The target is a pyridoxamine 5'-phosphate oxidase family protein.

Target sequence: MDTILKSAINILEQNTLLTLTTVDKNQPCSCTAYYVFDEELNLYIWTDPQTLHCKNIERNPKVSVSIFNSGQEWGSFLQGLQTLGKAIVVSEKELTKAGNLYLQRYPQSSNFVKTPKDFHSEKFQSRIYKIELEKIKVLDEKIFGKEEFRELTIKRS

Starting minibinder: EIVIVPFDSGGLLDSNYQKELDRIIERLNLKEGEEGILTVLIKGVTPEEAAEKVKNAKSSKYEILETSVEAYPISSDTQFIAATFVVRKKS

Predicted starting complex, target first:
Amino acid sequence: MDTILKSAINILEQNTLLTLTTVDKNQPCSCTAYYVFDEELNLYIWTDPQTLHCKNIERNPKVSVSIFNSGQEWGSFLQGLQTLGKAIVVSEKELTKAGNLYLQRYPQSSNFVKTPKDFHSEKFQSRIYKIELEKIKVLDEKIFGKEEFRELTIKRS
Amino acid sequence: EIVIVPFDSGGLLDSNYQKELDRIIERLNLKEGEEGILTVLIKGVTPEEAAEKVKNAKSSKYEILETSVEAYPISSDTQFIAATFVVRKKS
């Protein structure tokens, strides 16, 4: 029944990098970051608040995110996500959740951090930002056919 | 089109769950006799516990035509639990 949701979750699991698009008025800016995701379709990135994209988020939280495997061969059945949402730096409660997700997904991060809260320690410039997805466009050509997109609308509280 | 609603498990698993479900279904903005599909993402329970509560869901304003619960693992100790409702607004 939720074939579209299952496809979206599989694409989230199969990838590690996202492209984030932010705006300064009418000027888009993109960046690439590793991500984790949670059981409510939130994404999390660990990135420096002094970057252009974080300054953009402070002024306008509206963002888009693209997730796909850039190694997909020409002519194959393509998979990818095109999303809309809002971004904000995490609260202390959200830091613990996101930090645990990072430690679980990227075990090599234990070379740098020991607890979830260490992602916000004074020795790092980076902070965790949550991206609350509001719309997901799913391309999964093996399931839905070539060039056939499906949409999920996520309505928060 | 499928509407996804992330939801705190407490609302679906306590005595108030019917009121909360009605509130969530209203987000579909169905007209009388119209059918819609709603998926609620829940956490903090087993798929079996979620299925039991979802199976017994009732509404005074909506006909609940079908229900299903499916779990999607995302890590060793974290999973999506998707409760899907096919509903129709009563005349």

Every structure and binding outcome here is predicted by computation, not measured.

L41->H/I74->K vs. the starting design, the first reference: predicted weaker. Both mutations put polar side chains in place of hydrophobic ones on the binder's strands. Neither design has a reliable pose, so contacts cannot explain the drop.

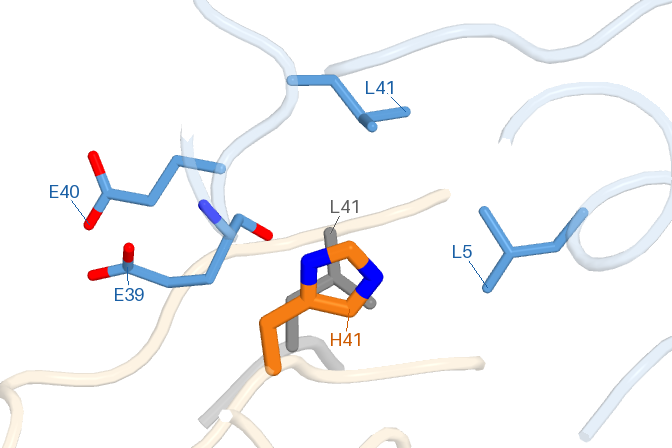
L41->H near target L5, E39, E40 and L41, with the old side chain gray, the new one orange and target residues blue. These views use one predicted model apiece and draw its polar contacts as dashes; only those that persist from model to model count as bonds in the text.

With D77->T/F80->P in place, the binder is predicted to roughly match the reference. It loses a loop charge and trades a strand aromatic for proline, but its placement stays uncertain. The reference stands.

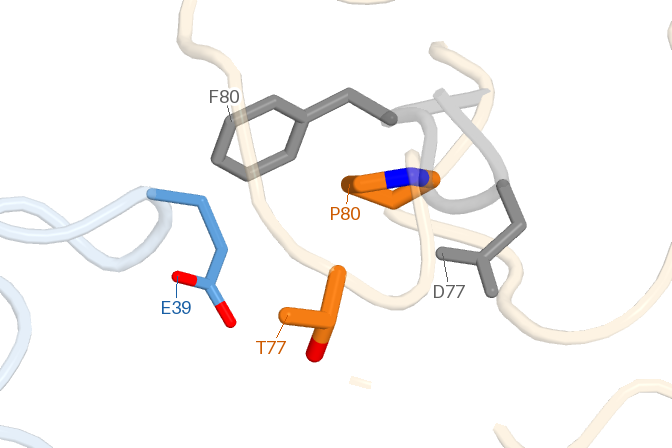
D77->T/F80->P near target E39, with the old binder overlaid on the new pose.

With E70->D, the expected binding is about the same. Shortening this acidic side chain in the binder's third strand does not by itself settle the pose, and the mutation is not kept.

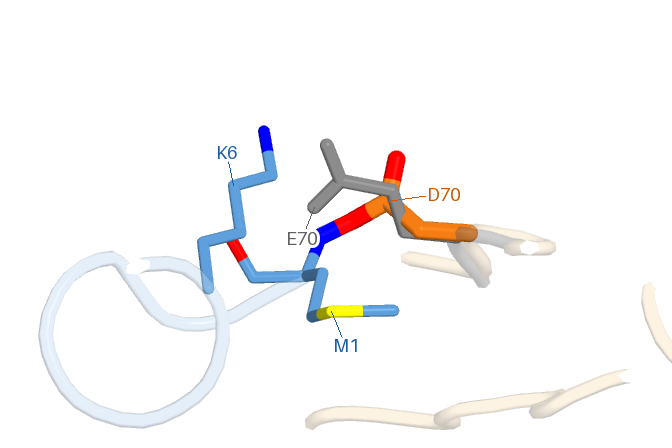
E70->D near target M1 and K6.

According to the prediction, the E70->D/F80->L variant binds far better than the reference. A defined pose appears: binder L80, in the fourth strand, packs against target I9, E39 and L41, while D70 grazes target M1 and D2. Since E70->D alone changed little, the leucine looks decisive, though it may need the aspartate too. It probably fits this largely hydrophobic patch better than the bulkier phenylalanine. This candidate becomes the reference.

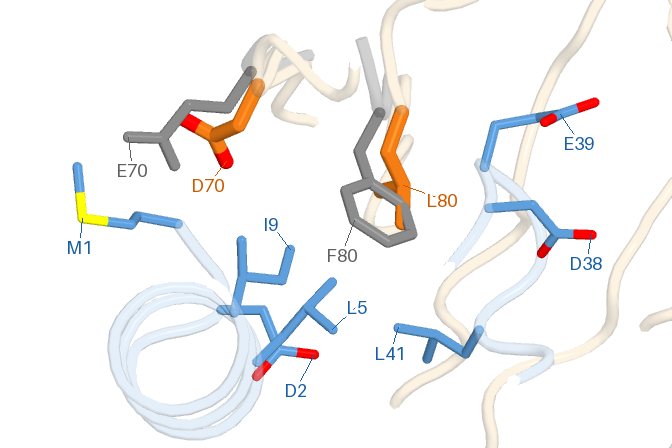
E70->D/F80->L with target M1, D2, L5, I9, D38, E39 and L41.

Q79->I/L80->N vs. the reference: predicted far weaker. Binder Q79 only brushed target E39, whereas L80 sat against I9, E39 and L41, and now no dependable pose remains. A polar amide on that patch is the likelier cause, although the mutations are not separated.

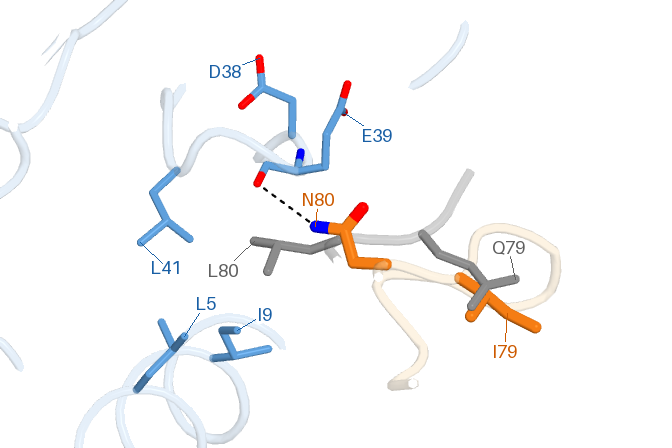
Q79->I/L80->N with target L5, I9, D38, E39 and L41.

With I2->M/I74->M in place, the binder is expected to underperform the reference. Binder M2 keeps the first strand's contacts with target L152 and T153 and adds D2; M74 keeps target F37 and D38 and adds E39. Nearby, binder S75 and S76 lose their hydrogen bonds to target Q104, S75 turns to E13, T78 leaves E39, and Y72 picks up L5. The flexible methionines may shift the binder unfavorably despite the added contacts.

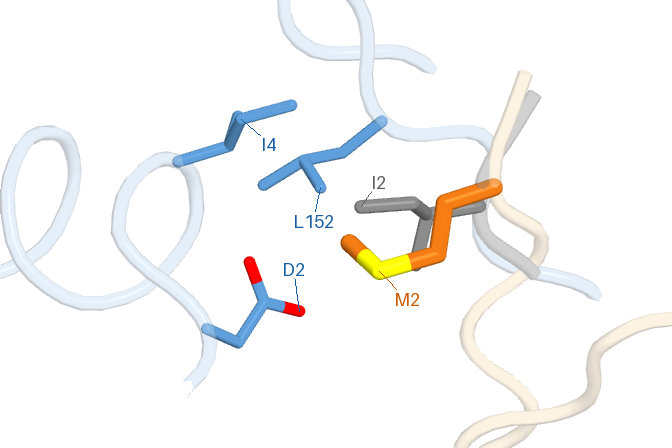
I2->M with target D2, I4 and L152.

With L80->K, the modelled binding is far worse. The packing on target I9, E39 and L41 gives way to an uncertain pose. This single mutation shows how much rests on position 80: the site apparently accepts a positive charge poorly, even beside acidic E39.

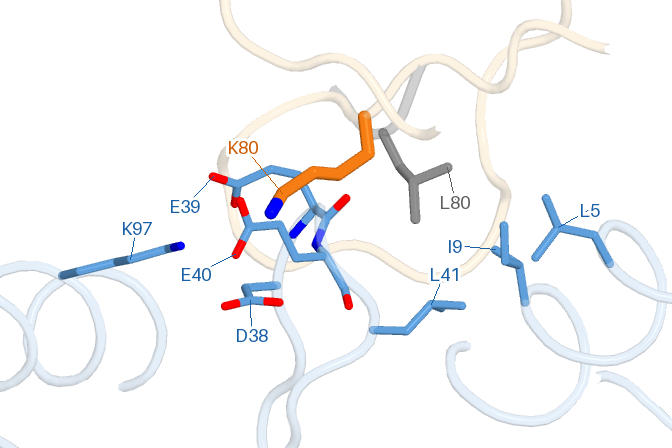
L80->K overlaid on the earlier pose, near target I9, E39, L41 and K97.

According to the prediction, the V5->T variant binds worse than the reference. Binder V5, in the first strand, lightly touched target K155, and the threonine has no lasting contact. So small a change at the interface hardly explains the result.

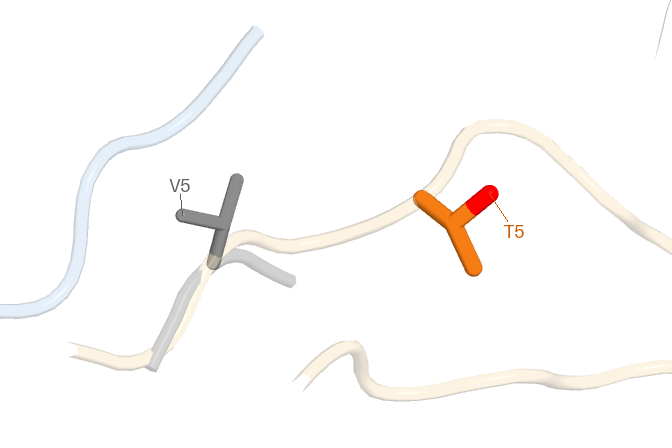
V5->T, with the old binder overlaid on the new pose and no target residue near enough to draw.

R27->S vs. the reference: predicted about equivalent. Binder R27 reaches from a helix to lie against target K155, which serine only skims. That packing seems dispensable here, perhaps because it brings like charges together. The reference keeps R27.

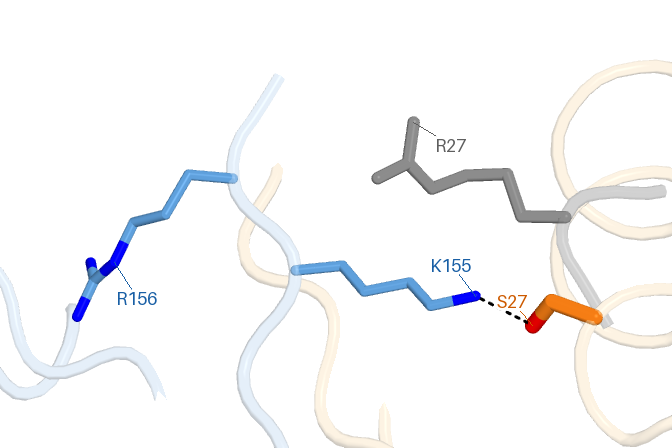
R27->S with target K155 and R156.

With T39->N in place, the binder is predicted to roughly match the reference. In the second strand, asparagine retains threonine's hydrogen bond to target D2 and adds packing on D2 and L5, while binder S75 settles against target Q104. The extra contacts bring no clear benefit, and T39 stays.

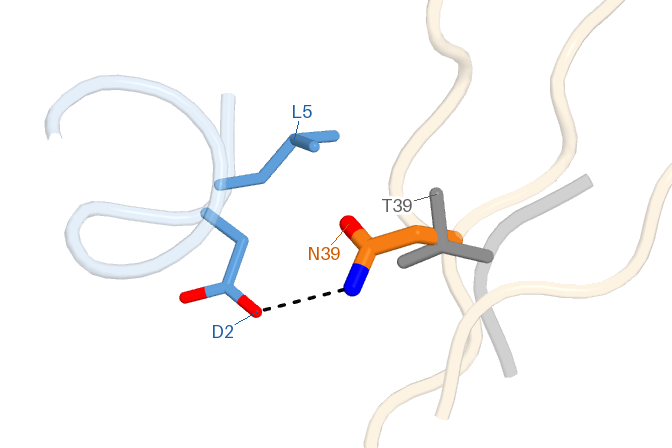
T39->N with target D2 and L5.

With I4->A/L41->P, the expected binding is far worse. Binder I4 packed against target L152 and made backbone hydrogen bonds to T153 and K155; binder L41 rested on target E40 and L41. The candidate has no reliable pose. Alanine removes hydrophobic bulk and proline tends to disrupt strands, so either could be responsible.

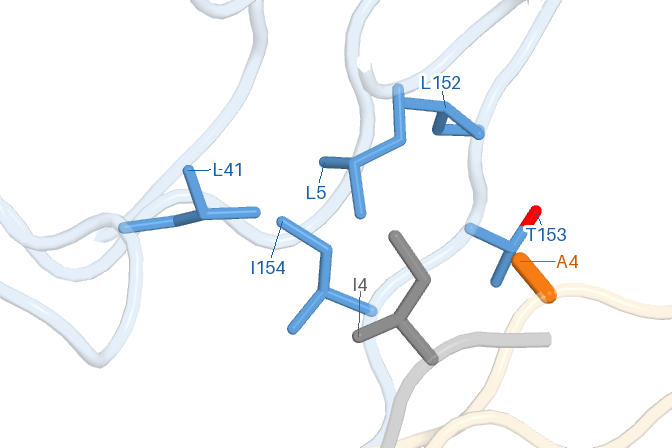
I4->A overlaid on the earlier pose, with target L5, L41, L152, T153 and I154.

According to the prediction, the P6->T/L80->D variant binds far worse than the reference. Binder P6 lay against target E40 and I154, and L80 against I9, E39 and L41; neither replacement can be placed with confidence. Aspartate beside acidic E39 fits the pattern of polar residues faring badly at position 80, though P6->T may contribute.

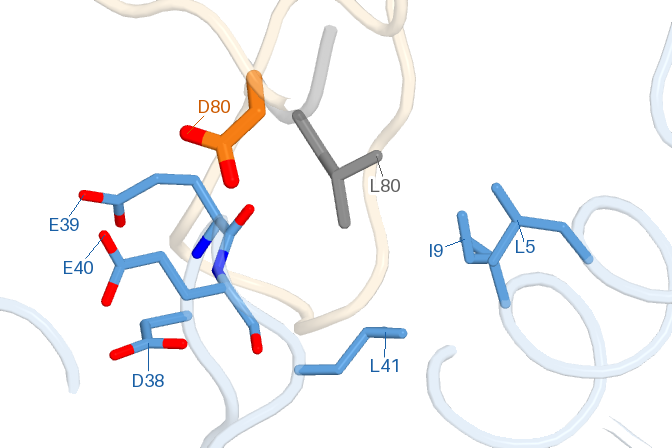
L80->D overlaid on the earlier pose, near target I9, D38, E39, E40 and L41.

T39->I vs. the reference: predicted stronger. Isoleucine gives up the hydrogen bond to target D2 and packs against D2 and L5, while binder R27 gains a backbone hydrogen bond to target K155. Asparagine reached the same pair without benefit, so the gain probably comes from a hydrophobic, strand-favoring side chain beside L5. This candidate becomes the reference.

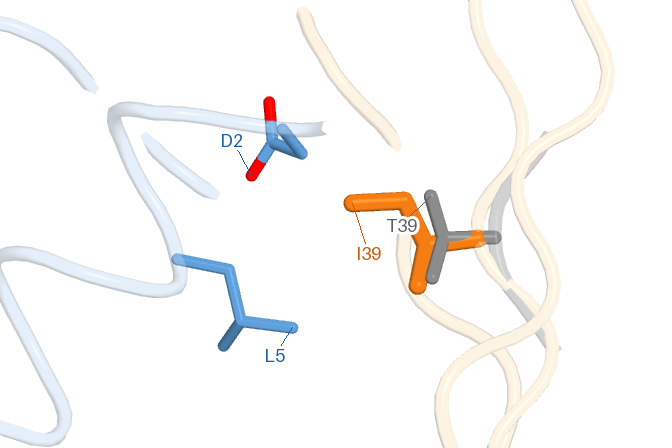
T39->I with target D2 and L5.

With E1->L/D77->F in place, the binder is expected to underperform the reference. Binder E1 packed against and hydrogen-bonded to target T153, and leucine does neither. F77 grazes target Q104 as D77 did, but binder S76 loses its hydrogen bonds to Q104 while S75 packs there. Polar losses at either site could account for the decline.

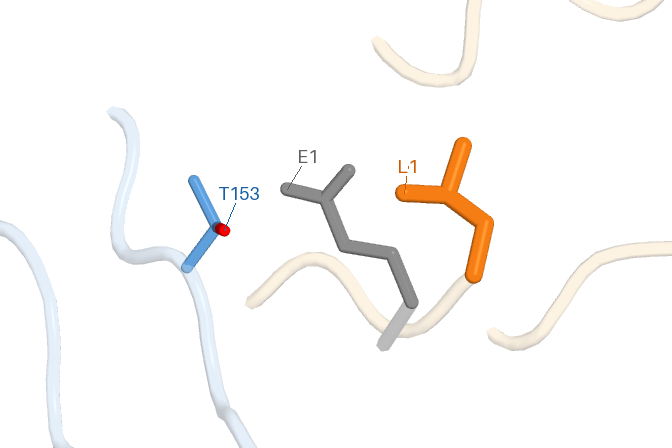
E1->L with target T153.

With E1->D/K43->L, the modelled binding is far worse. Binder loop residue K43 formed salt bridges with target E39 and E40, despite lying near target K97; leucine only packs against E40. The shorter D1 lets go of target T153, and hydrogen bonds from binder R27 to target K155 and from S76 to Q104 also disappear. Losing the charge pairing is a likely factor, but is not isolated.

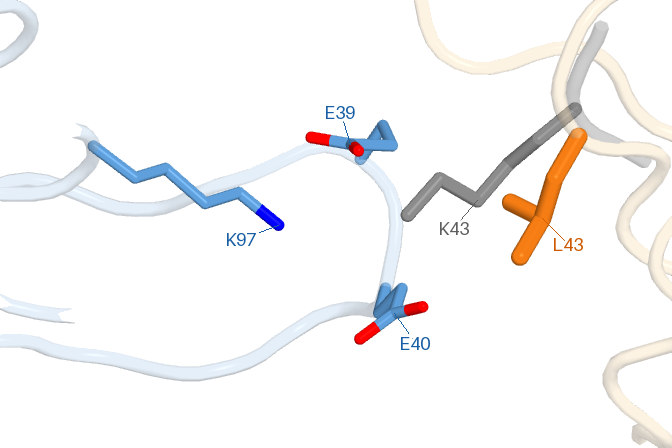
K43->L with target E39, E40 and K97.

According to the prediction, the I2->T/V86->K variant binds better than the reference. Binder T2 preserves the packing on target L152 and the backbone hydrogen bond to T153, and position 86 makes no lasting target contact before or after. The contacts do not explain the gain or credit either mutation. Both carry forward in the new reference.

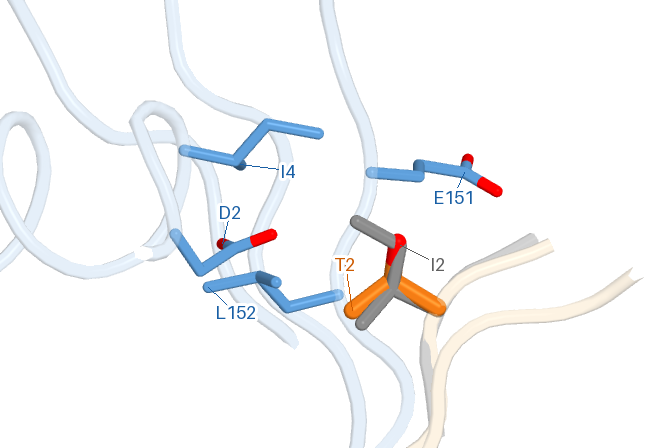
I2->T with target D2, I4, E151 and L152.

P6->A/A82->G vs. the reference: predicted far weaker. Binder P6 packed against target E40, I154 and R156, whereas alanine just brushes K155; glycine drops A82's faint contact with target L5. The first strand appears to slip, with binder V3 taking over T2's contacts with target L152 and T153, and V5 also moving onto L152. Proline may hold this strand in register, although glycine could also loosen the sheet.

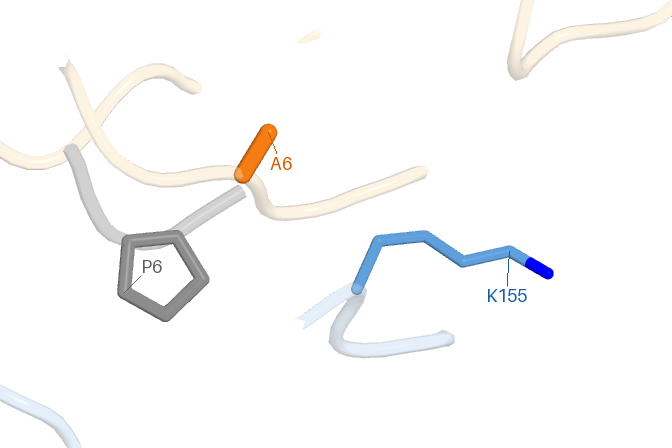
P6->A near target K155, with the old binder overlaid on the new pose.

With T2->K/D70->V in place, the binder is predicted to underperform the reference. Binder K2 keeps target L152 and T153 and adds I4, and Y72 gains target L5. However, V70 loses the aspartate's contact with target M1, and binder S68 loses its hydrogen bond to the M1 backbone. Releasing the target's N-terminus may outweigh the gains, though the lysine could share the cost.

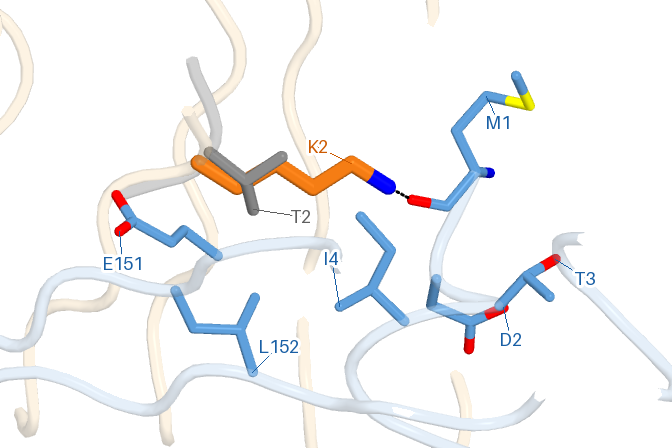
T2->K with target M1, D2, T3, I4, E151 and L152.

The best design overall carries I2->T/T39->I/E70->D/F80->L/V86->K. It has a confidently modelled interface and is predicted to bind far better than the start.

Final sequence: ETVIVPFDSGGLLDSNYQKELDRIIERLNLKEGEEGILIVLIKGVTPEEAAEKVKNAKSSKYEILETSVDAYPISSDTQLIAATFKVRKKS

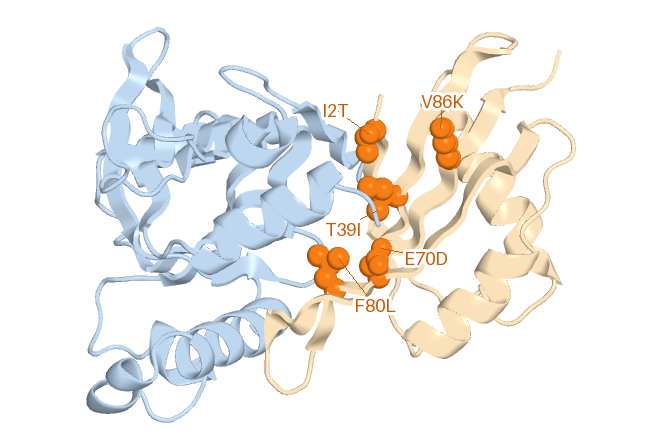
The final complex, with the target pale blue, the binder pale orange and side chains that differ from the start as orange spheres.

Against this target, the predictions favor aliphatic side chains facing its N-terminal helix and the neighboring L41. The clearest are leucine at binder position 80, against target I9, E39 and L41, and isoleucine at 39, against target D2 and L5. Aromatic, proline, polar and charged residues at 80 all occur only in designs without a settled pose.

The models also favor a binder first strand paired with target T153 and K155 through backbone hydrogen bonds, with T2 and I4 against target L152 and P6 against E40, I154 and R156. Binder L41 and I74 add hydrophobic packing along target F37 to L41. The favored polar contacts are binder K43 with target E39 and E40, E1 with T153, S76 with Q104, and S68 and D70 with M1. Support for most of these comes from paired mutations and is less certain.

The predictions argue against trimming binder I4 or P6, making V5 polar, removing the charge at 43, or putting proline or glycine into the strands. Extra contacts alone, such as those from long side chains at position 2, do not reliably improve the expected binding.